# Antibody variants against a DUF1499 domain-containing protein

The surface that this antibody Fv covers on its target, a DUF1499 domain-containing protein from Bacillales, consists mainly of β-strands and neighbouring loops. It combines exposed backbone, nonpolar side chains and charges of both signs. All structures and binding outcomes here are computed predictions, and none has been measured.

Target sequence: MLSPCPNSPNCVSTMSSPEDKRHYMEPIYYSGHPEKAKSTVRRILGQQKHAEIIHEDENYITTIFTTPLLRFKDDVVFYFGSPGHVHFRSASRIGKGDMGKNKNRMKEITAQFYDQINE

Starting antibody: VH: QVQLVQSGAEVKKPGASVKVSCKASGYTFAPYNIHWVRQAPGQGLEWMGYIIPKSGGTNYHQNFKDRVTMTRDTSISTAYMELSRLRSDDTAVYYCARSIFIDDGHRVFDPWGQGTTVTVSS VL: DIVMSQSPSSLSASVGDRVTITCKSSQSLYAGSFGKNYLAWYQQKPGKSPKLLIYWADTLESGVPDRFSGSGSGTDFTLTISSLQPEDFATYYCQQDYFGFTFGQGTKLEIK

Backbone model:
Amino acid sequence: MLSPCPNSPNCVSTMSSPEDKRHYMEPIYYSGHPEKAKSTVRRILGQQKHAEIIHEDENYITTIFTTPLLRFKDDVVFYFGSPGHVHFRSASRIGKGDMGKNKNRMKEITAQFYDQINE
Amino acid sequence: QVQLVQSGAEVKKPGASVKVSCKASGYTFAPYNIHWVRQAPGQGLEWMGYIIPKSGGTNYHQNFKDRVTMTRDTSISTAYMELSRLRSDDTAVYYCARSIFIDDGHRVFDPWGQGTTVTVSS
Amino acid sequence: DIVMSQSPSSLSASVGDRVTITCKSSQSLYAGSFGKNYLAWYQQKPGKSPKLLIYWADTLESGVPDRFSGSGSGTDFTLTISSLQPEDFATYYCQQDYFGFTFGQGTKLEIK
């Protein structure tokens, strides 16, 4: 399960309440085996120059995204333990606003997932 | 008990390669990354990289990226580190270590292997 | 790389003394969103591999005596041994994992 978002606006999570419009995003929906969804996410992350996969187990892929200044780190966690859903949380380590960066990242990854899931 | 057991000491000439093994026991191998860290005589600890046993993916420190290869064989719970084009300043004790993933991306090393002494001399 | 600097490089102390070792990072290890610092401390006895003592800068690993404690935030961190024991003779390393992995150069603690 994913940790909840902190109180800052620099976090999005599929596990937040849908009423929490600052933090909530829809999970990625898919058909088929969770390992296919997991391999698709791994491939998408491998295409990102600024992403490092730092941990992977049966149900999780954990990634650090580094901004161009290298001092800002965003933690992105994917959870696959609920079949048919890719849950995620994207959060900046620095507690100030993020100009929508975390939400935009996850929108882009979601679009890439739907483009690649059946390849 | 959780333990990592490494292969024995190696003596090599400059220009050769060395491959060190790290066999895990007492825990489920695949979920935990294996890191390699070296310690030159009388010196501190230098991180070299890690392998993700689940996927085989690797991340190497820039100083080793062109000479190191990390692999694993999950069927025997064993990780390997190969360092090529050895130089005399590669003389060190080479450790494998299991990383424990702690919430929010913090990773710590527990346990470490016993170390493998690699001596590079002409 | 984030540079980790320890001080002192070595020290001698008597059994029962309070000992303080410091570690400074070249950039902040603090994640304000989580309230956590990406720092760990290790003990390495002569001829042995390192052993984890502390993670999250101040959280004691299971089985480590409570005379060990960690403190600090941002760029400045401290390992304290409240009452030094003979078995505490070792070299101590701090380690960051905010970005990549780097270790301090070590602090050698000798027991008088």
């Amino acid at each position: 399960m994913l940790s909840p978002c902190p109180n800052s606006p620099n976090c999005v999570s599929t596990m937040s309440s849908p009423e929490d419009k600052r933090h909530y995003m829809e999970p990625i929906y898919y058909s088929g085996h969770p390992e296919k969804a997991k391999s698709t996410v791994r491939r998408i992350l491998g295409q990102q120059k600024h992403a490092e996969i730092i941990h992977e187990d049966e149900n999780y892929i954990t990634t650090i995204f580094t901004t161009p200044l290298l001092r800002f780190k965003d933690d992105v966690v994917f959870y696959f333990g609920s079949p048919g859903h890719v849950h995620f949380r994207s959060a900046s380590r620095i507690g100030k606003g993020d100009m929508g960066k975390n939400k935009n990242r996850m929108k882009e990854i979601t679009a890439q997932f739907y483009d690649q899931i059946n390849e | 008990q959780v333990q990592l057991v490494q292969s024995g000491a190696e003596v090599k000439k400059p220009g050769a390669s060395v491959k060190v093994s790290c066999k895990a026991s007492g825990y489920t191998f695949a979920p935990y990354n294996i890191h390699w860290v070296r310690q030159a005589p009388g010196q501190g600890l230098e991180w070299m990289g890690y392998i993700i046993p689940k996927s085989g993916g690797t991340n190497y420190h820039q100083n080793f990226k062109d000479r190191v290869t990390m692999t694993r064989d999950t069927s025997i719970s064993t990780a390997y580190m190969e360092l090529s084009r050895l130089r005399s300043d590669d003389t060190a004790v080479y450790y494998c270590a299991r990383s424990i993933f702690i919430d929010d991306g913090h990773r710590v090393f527990d346990p470490w292997g016993q170390g493998t002494t690699v001596t590079v001399s002409s | 790389d984030i540079v980790m600097s320890q001080s002192p490089s070595s020290l001698s102390a008597s059994v029962g003394d309070r000992v303080t070792i410091t570690c400074k990072s070249s950039q902040s290890l603090y994640a304000g969103s989580f309230g956590k610092n990406y720092l760990a401390w290790y003990q390495q006895k002569p001829g042995k591999s390192p052993k984890l003592l502390i993670y999250w800068a101040d959280t004691l690993e299971s089985g480590v005596p409570d005379r060990f404690s960690g403190s600090g935030s941002g760029t400045d961190f401290t390992l304290t041994i409240s009452s030094l024991q003979p078995e505490d003779f070792a070299t101590y390393y701090c380690q960051q994992d905010y970005f990549g992995f780097t270790f301090g150069q070590g602090t050698k603690l000798e027991i008088k």

Numbering runs sequentially along each chain and follows no antibody scheme. In the starting design, the heavy-chain loops lie along the target strand from E52 to E56, while the light-chain loops gather around target K73 and R93. Each variant is made from, and compared with, the baseline, meaning the best design at that point.

## Heavy-chain loops over the strands

Heavy-chain F101V ranks far worse than the starting design. The phenylalanine, in CDR-H3, rests against target I54, H55 and T62, whereas the valine variant cannot be placed on the target with confidence. Valine is short and branches next to the backbone, so it may fail to reach this patch, though there are no reliable contacts to confirm that.

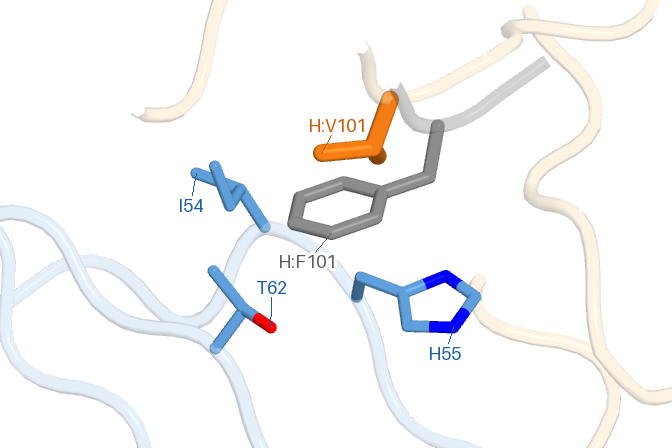
Heavy-chain F101V beside target I54, H55 and T62, with the old side chain in gray, the new one in orange and target residues in blue. Only one of the repeated predictions is pictured each time, with dashes for its possible hydrogen bonds; the text counts only contacts that most of the models share.

In CDR-H2, heavy-chain K54R is predicted to be tolerated without benefit, and lysine stays. The lysine lies against target E56 but also near the positive charge of target K38. Arginine loses the E56 contact and leaves the like-charge pairing unresolved.

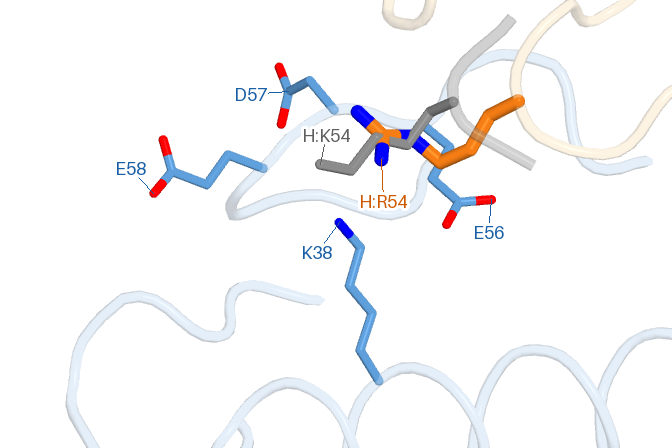
Heavy-chain K54R with target K38, E56, D57 and E58.

Heavy-chain D104L scores above the baseline and is carried forward. The CDR-H3 aspartate forms a salt bridge with target R89, while leucine only grazes target D75, R89 and R93. These contacts do not explain the gain. Possibly an acid is costly to shield from water here, especially with target D75 nearby.

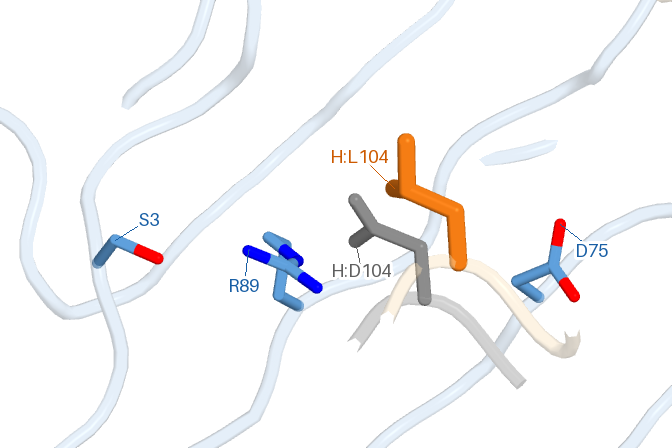
Heavy-chain D104L with target S3, D75 and R89.

Repeated on this new baseline, heavy-chain K54R again ranks about level and is not kept. Lysine now touches target E56 and D57, and arginine extends that reach to E58. Both remain close to target K38, which suggests that either base meets a similar balance of attraction and repulsion.

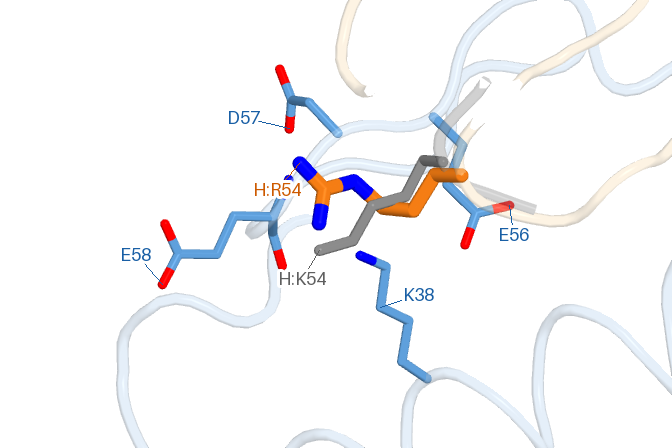
Heavy-chain K54R in the D104L background, near target K38, E56, D57 and E58.

## CDR-L1 around target R93

The variant combining light-chain S28D and Y38F is inferior by the score, so neither mutation is retained. Light-chain position 28 has no persistent target contact as serine or aspartate. At position 38, phenylalanine preserves the ring's packing against target R93 but cannot make the tyrosine's hydrogen bond to it. Heavy-chain P31 also picks up a contact with target D57. The missing hydroxyl is a plausible cause of the decline, but its effect cannot be separated from that of the added charge.

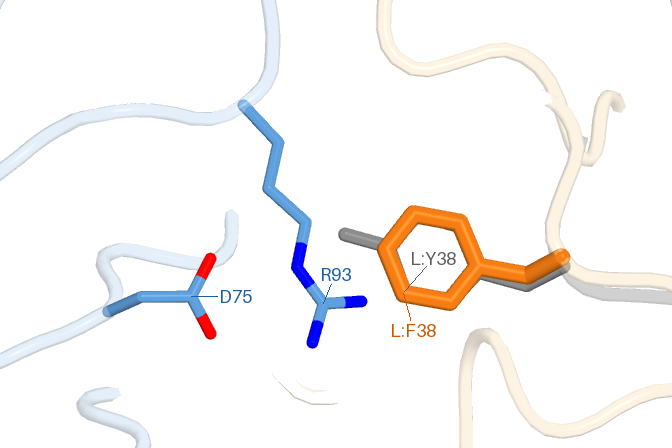
Light-chain Y38F with target D75 and R93.

Light-chain F34D is predicted to be damaging and is set aside. The phenylalanine covers target P6, A91, S92 and R93, while aspartate finds no lasting partner. Neighbouring light-chain S33 also loses its packing and hydrogen bonds with target R93, so the ring probably helps seat this part of CDR-L1.

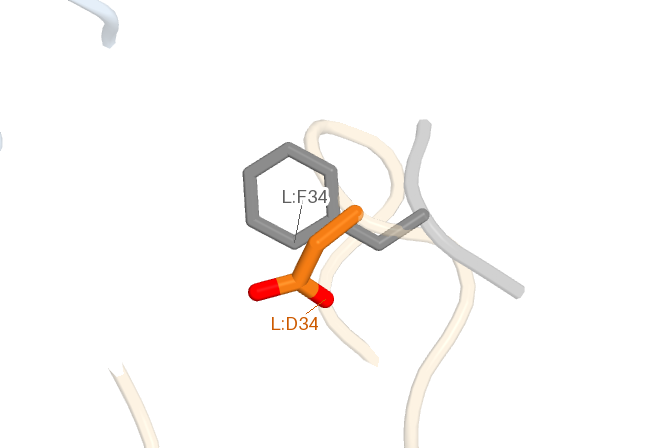
Light-chain F34D, with the old binder superimposed on the new pose and no target residue near enough to draw.

## The strand face from target I53 to D75

With heavy-chain I52M, the design ranks lower, and isoleucine remains. This CDR-H2 residue touches target I53 and E56 in the baseline, but methionine keeps only I53. Across the interface, light-chain F34 loses contact with target R93. The stiffer, branched isoleucine may fit the strand better than a flexible chain does.

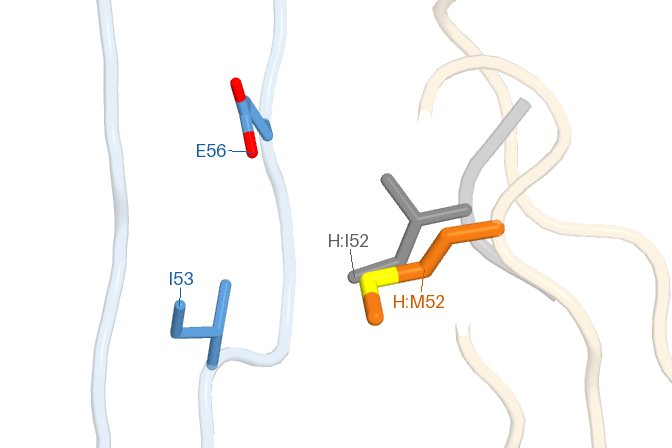
Heavy-chain I52M with target I53 and E56.

Heavy-chain F101L is superior by the score and becomes the baseline. Leucine retains the contacts with target H55 and T62 while giving up the one with I54, so an aromatic ring is not required. Read alongside the valine result, this suggests that the site suits a nonpolar side chain long enough to reach H55 and T62, and that leucine fits more comfortably than the ring.

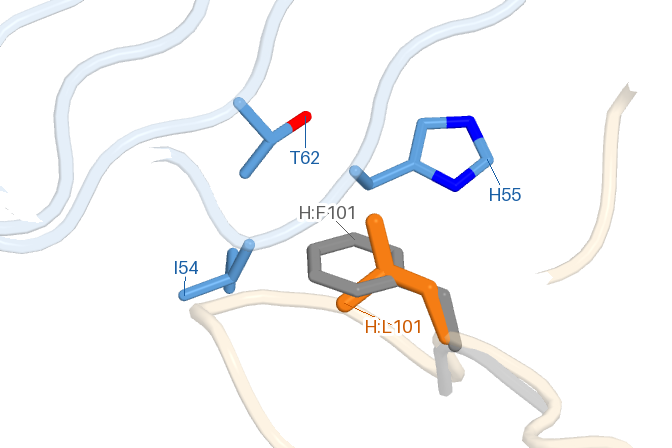
Heavy-chain F101L with target I54, H55 and T62.

Light-chain F99D, in CDR-L3, is predicted to be advantageous and joins the baseline. Phenylalanine simply leans against target K73. Aspartate maintains that contact and adds salt bridges to target R71 and K73, making charge complementarity the likely source of the improvement.

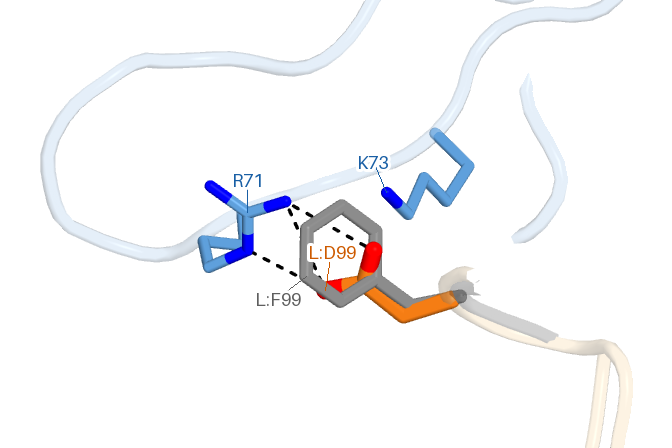
Light-chain F99D with target R71 and K73.

Heavy-chain G105P leaves the ranking essentially unchanged and is not adopted. The CDR-H3 glycine makes only glancing contact with target I54, D75 and R93, whereas proline settles against I54, T62 and D75. Losses elsewhere may cancel this added packing: heavy-chain L101 leaves target T62, light-chain F34 leaves target R93, and a baseline salt bridge between heavy-chain D103 and target R89 breaks.

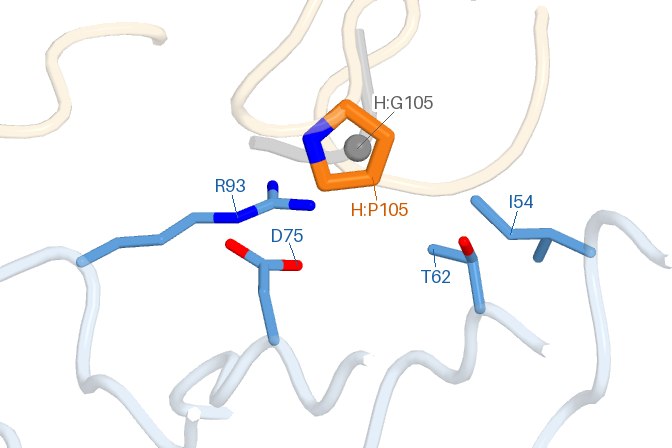
Heavy-chain G105P with target I54, T62, D75 and R93.

## CDR-H3 and CDR-L1 near target D75 and R93

Together, heavy-chain G105R and light-chain S33N rank higher than the baseline, and both are carried forward. The arginine lies against target D75 and forms a salt bridge with it, despite approaching the like charge of target R89. The light-chain serine touches target R93 and hydrogen bonds to the backbone of S92 and R93. Asparagine keeps the S92 bond and the main-chain pairing with R93, bonds to target N10 and the backbone of I94 and G95, and packs against S8, R93 and I94.

Elsewhere, heavy-chain L104 gains contact with target Y60, while the heavy-chain D103 bridge to target R89 and the light-chain F34 contact with target R93 disappear. Both mutations make chemically sensible interactions, but neither is tested alone, so the credit belongs to the pair.

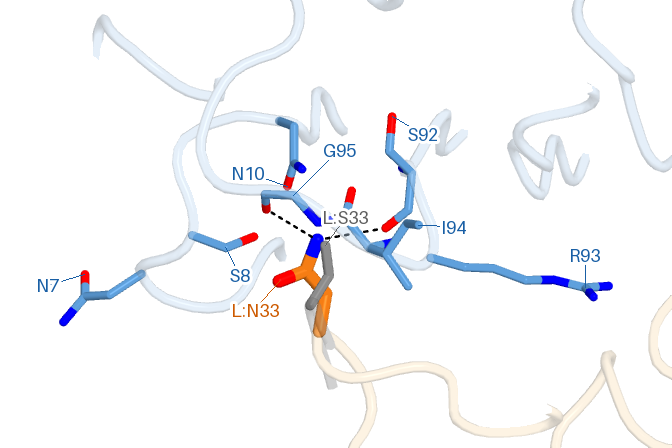
Light-chain S33N with target N7, S8, N10, S92, R93, I94 and G95.

Heavy-chain R107K scores far below the baseline and is rejected. Both side chains touch target I54, but lysine brings its charge close to target R93. Heavy-chain R105 loses its salt bridge to target D75 and light-chain Y38 loses its hydrogen bond to R93, although light-chain F34 regains contact with R93. The swap conserves charge, yet relocating that charge appears to unsettle a polar network shared by both antibody chains.

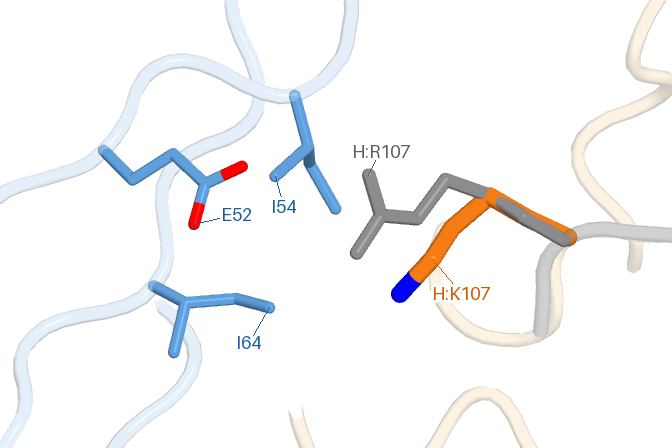
Heavy-chain R107K with target E52, I54 and I64.

Light-chain G32L scores on a par with the baseline, which keeps its glycine. Either residue makes the same main-chain hydrogen bond with the backbone of target R93. That interaction needs no side chain, and leucine adds no contact of its own.

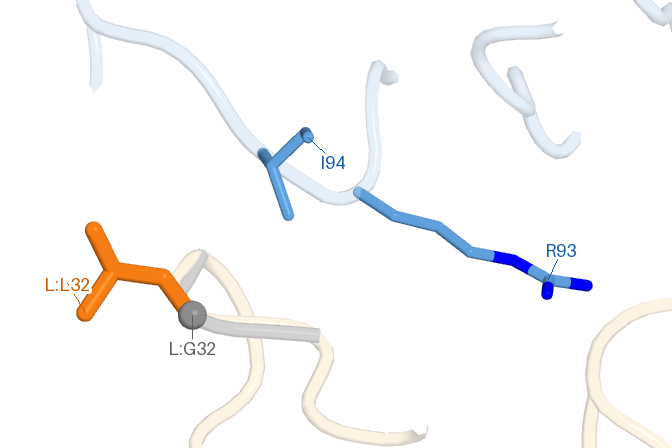
Light-chain G32L with target R93 and I94.

## The heavy chain around target H55, E56 and Y60

Heavy-chain L101Y ranks worse, leaving leucine in place. Tyrosine keeps target H55 but exchanges T62 for I54, and light-chain F34 gains contacts with target P6 and R93. Leucine has now outranked both aromatic residues at this position. Ring bulk may be a modest misfit here, and the tyrosine hydroxyl finds no hydrogen-bond partner on the target.

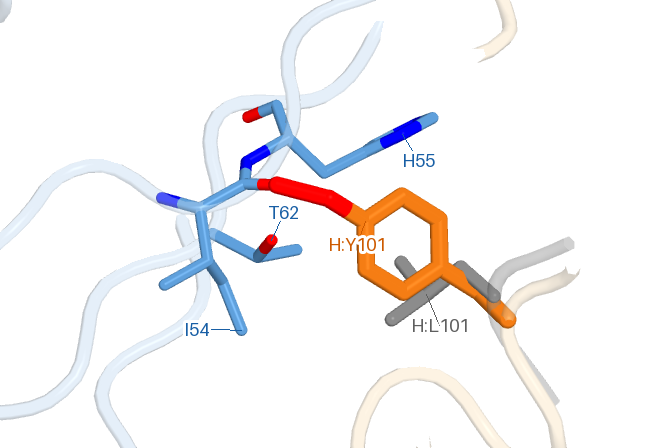
Heavy-chain L101Y with target I54, H55 and T62.

In CDR-H1, heavy-chain A30H is predicted to be neutral and is not retained. Alanine and histidine alike only brush target E56, as expected of a position at the edge of the interface.

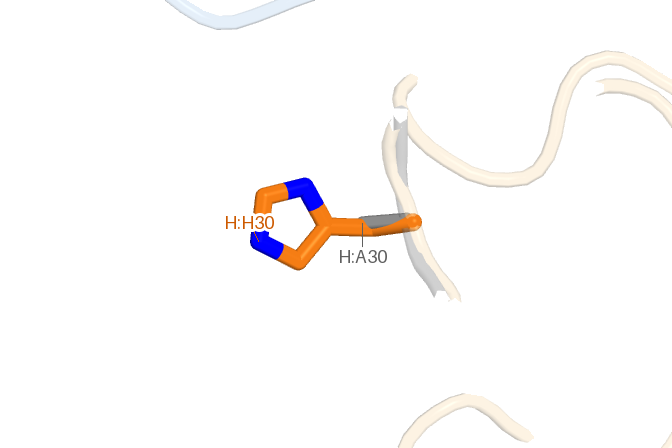
Heavy-chain A30H, with no target residue close enough to be shown.

Heavy-chain L104Y ranks alongside the baseline, so leucine stays. By this stage the leucine rests on target Y60 and V77. Tyrosine preserves both contacts and adds a hydrogen bond to the backbone of target M1. A bond to a chain terminus, which is often mobile and well hydrated, may be worth little.

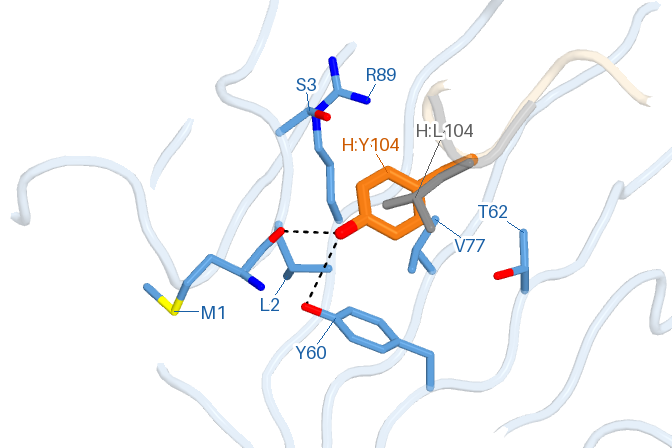
Heavy-chain L104Y with target M1, L2, S3, Y60, T62, V77 and R89.

## The interface as a whole

The best design carries heavy-chain F101L, D104L and G105R with light-chain S33N and F99D. It ranks far better than the starting antibody, and its interface is predicted with confidence.

Final antibody: VH: QVQLVQSGAEVKKPGASVKVSCKASGYTFAPYNIHWVRQAPGQGLEWMGYIIPKSGGTNYHQNFKDRVTMTRDTSISTAYMELSRLRSDDTAVYYCARSILIDLRHRVFDPWGQGTTVTVSS VL: DIVMSQSPSSLSASVGDRVTITCKSSQSLYAGNFGKNYLAWYQQKPGKSPKLLIYWADTLESGVPDRFSGSGSGTDFTLTISSLQPEDFATYYCQQDYDGFTFGQGTKLEIK

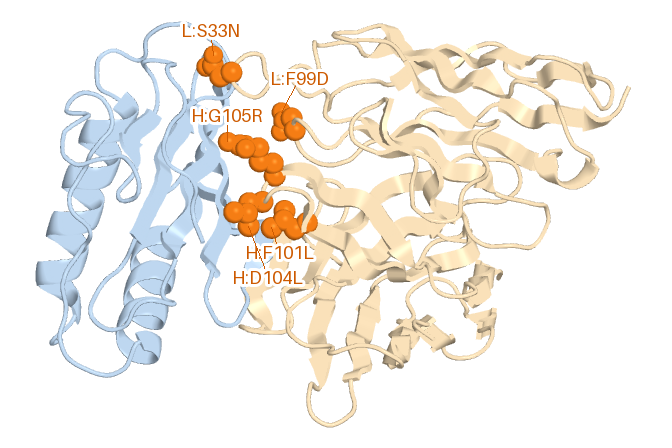
The final complex, with the target in pale blue, the binder in pale orange and side chains that differ from the start as orange spheres.

Along the target strand from E52 to E56, the predictions favor hydrogen bonding backed by well-fitted nonpolar side chains. Heavy-chain N33, Y50 and N59 supply the hydrogen bonds, though no variant tests them. Isoleucine is preferred to methionine at heavy-chain 52, and leucine is the best residue tried at heavy-chain 101, over target H55 and T62. Heavy-chain 104 accepts leucine or tyrosine against target Y60 and V77.

Across the charged part of the surface, the predictions favor an acid at light-chain 99, facing target R71 and K73, and arginine at heavy-chain 107. They also favor, as a pair, heavy-chain R105 against target D75 and light-chain N33 against the backbone from target S92 to G95. Light-chain Y38 is worth keeping beside target R93, although the evidence comes from a double mutation. Light-chain F34 is preferred to aspartate where tested, even though it makes no steady contact in the final model.

The substitutions tried at heavy-chain 30 and 54 and light-chain 32 make little difference. For predicted binding, the choices to avoid are aspartate at heavy-chain 104 or light-chain 34, methionine at heavy-chain 52, tyrosine at heavy-chain 101 and, above all, valine at heavy-chain 101 or lysine at heavy-chain 107.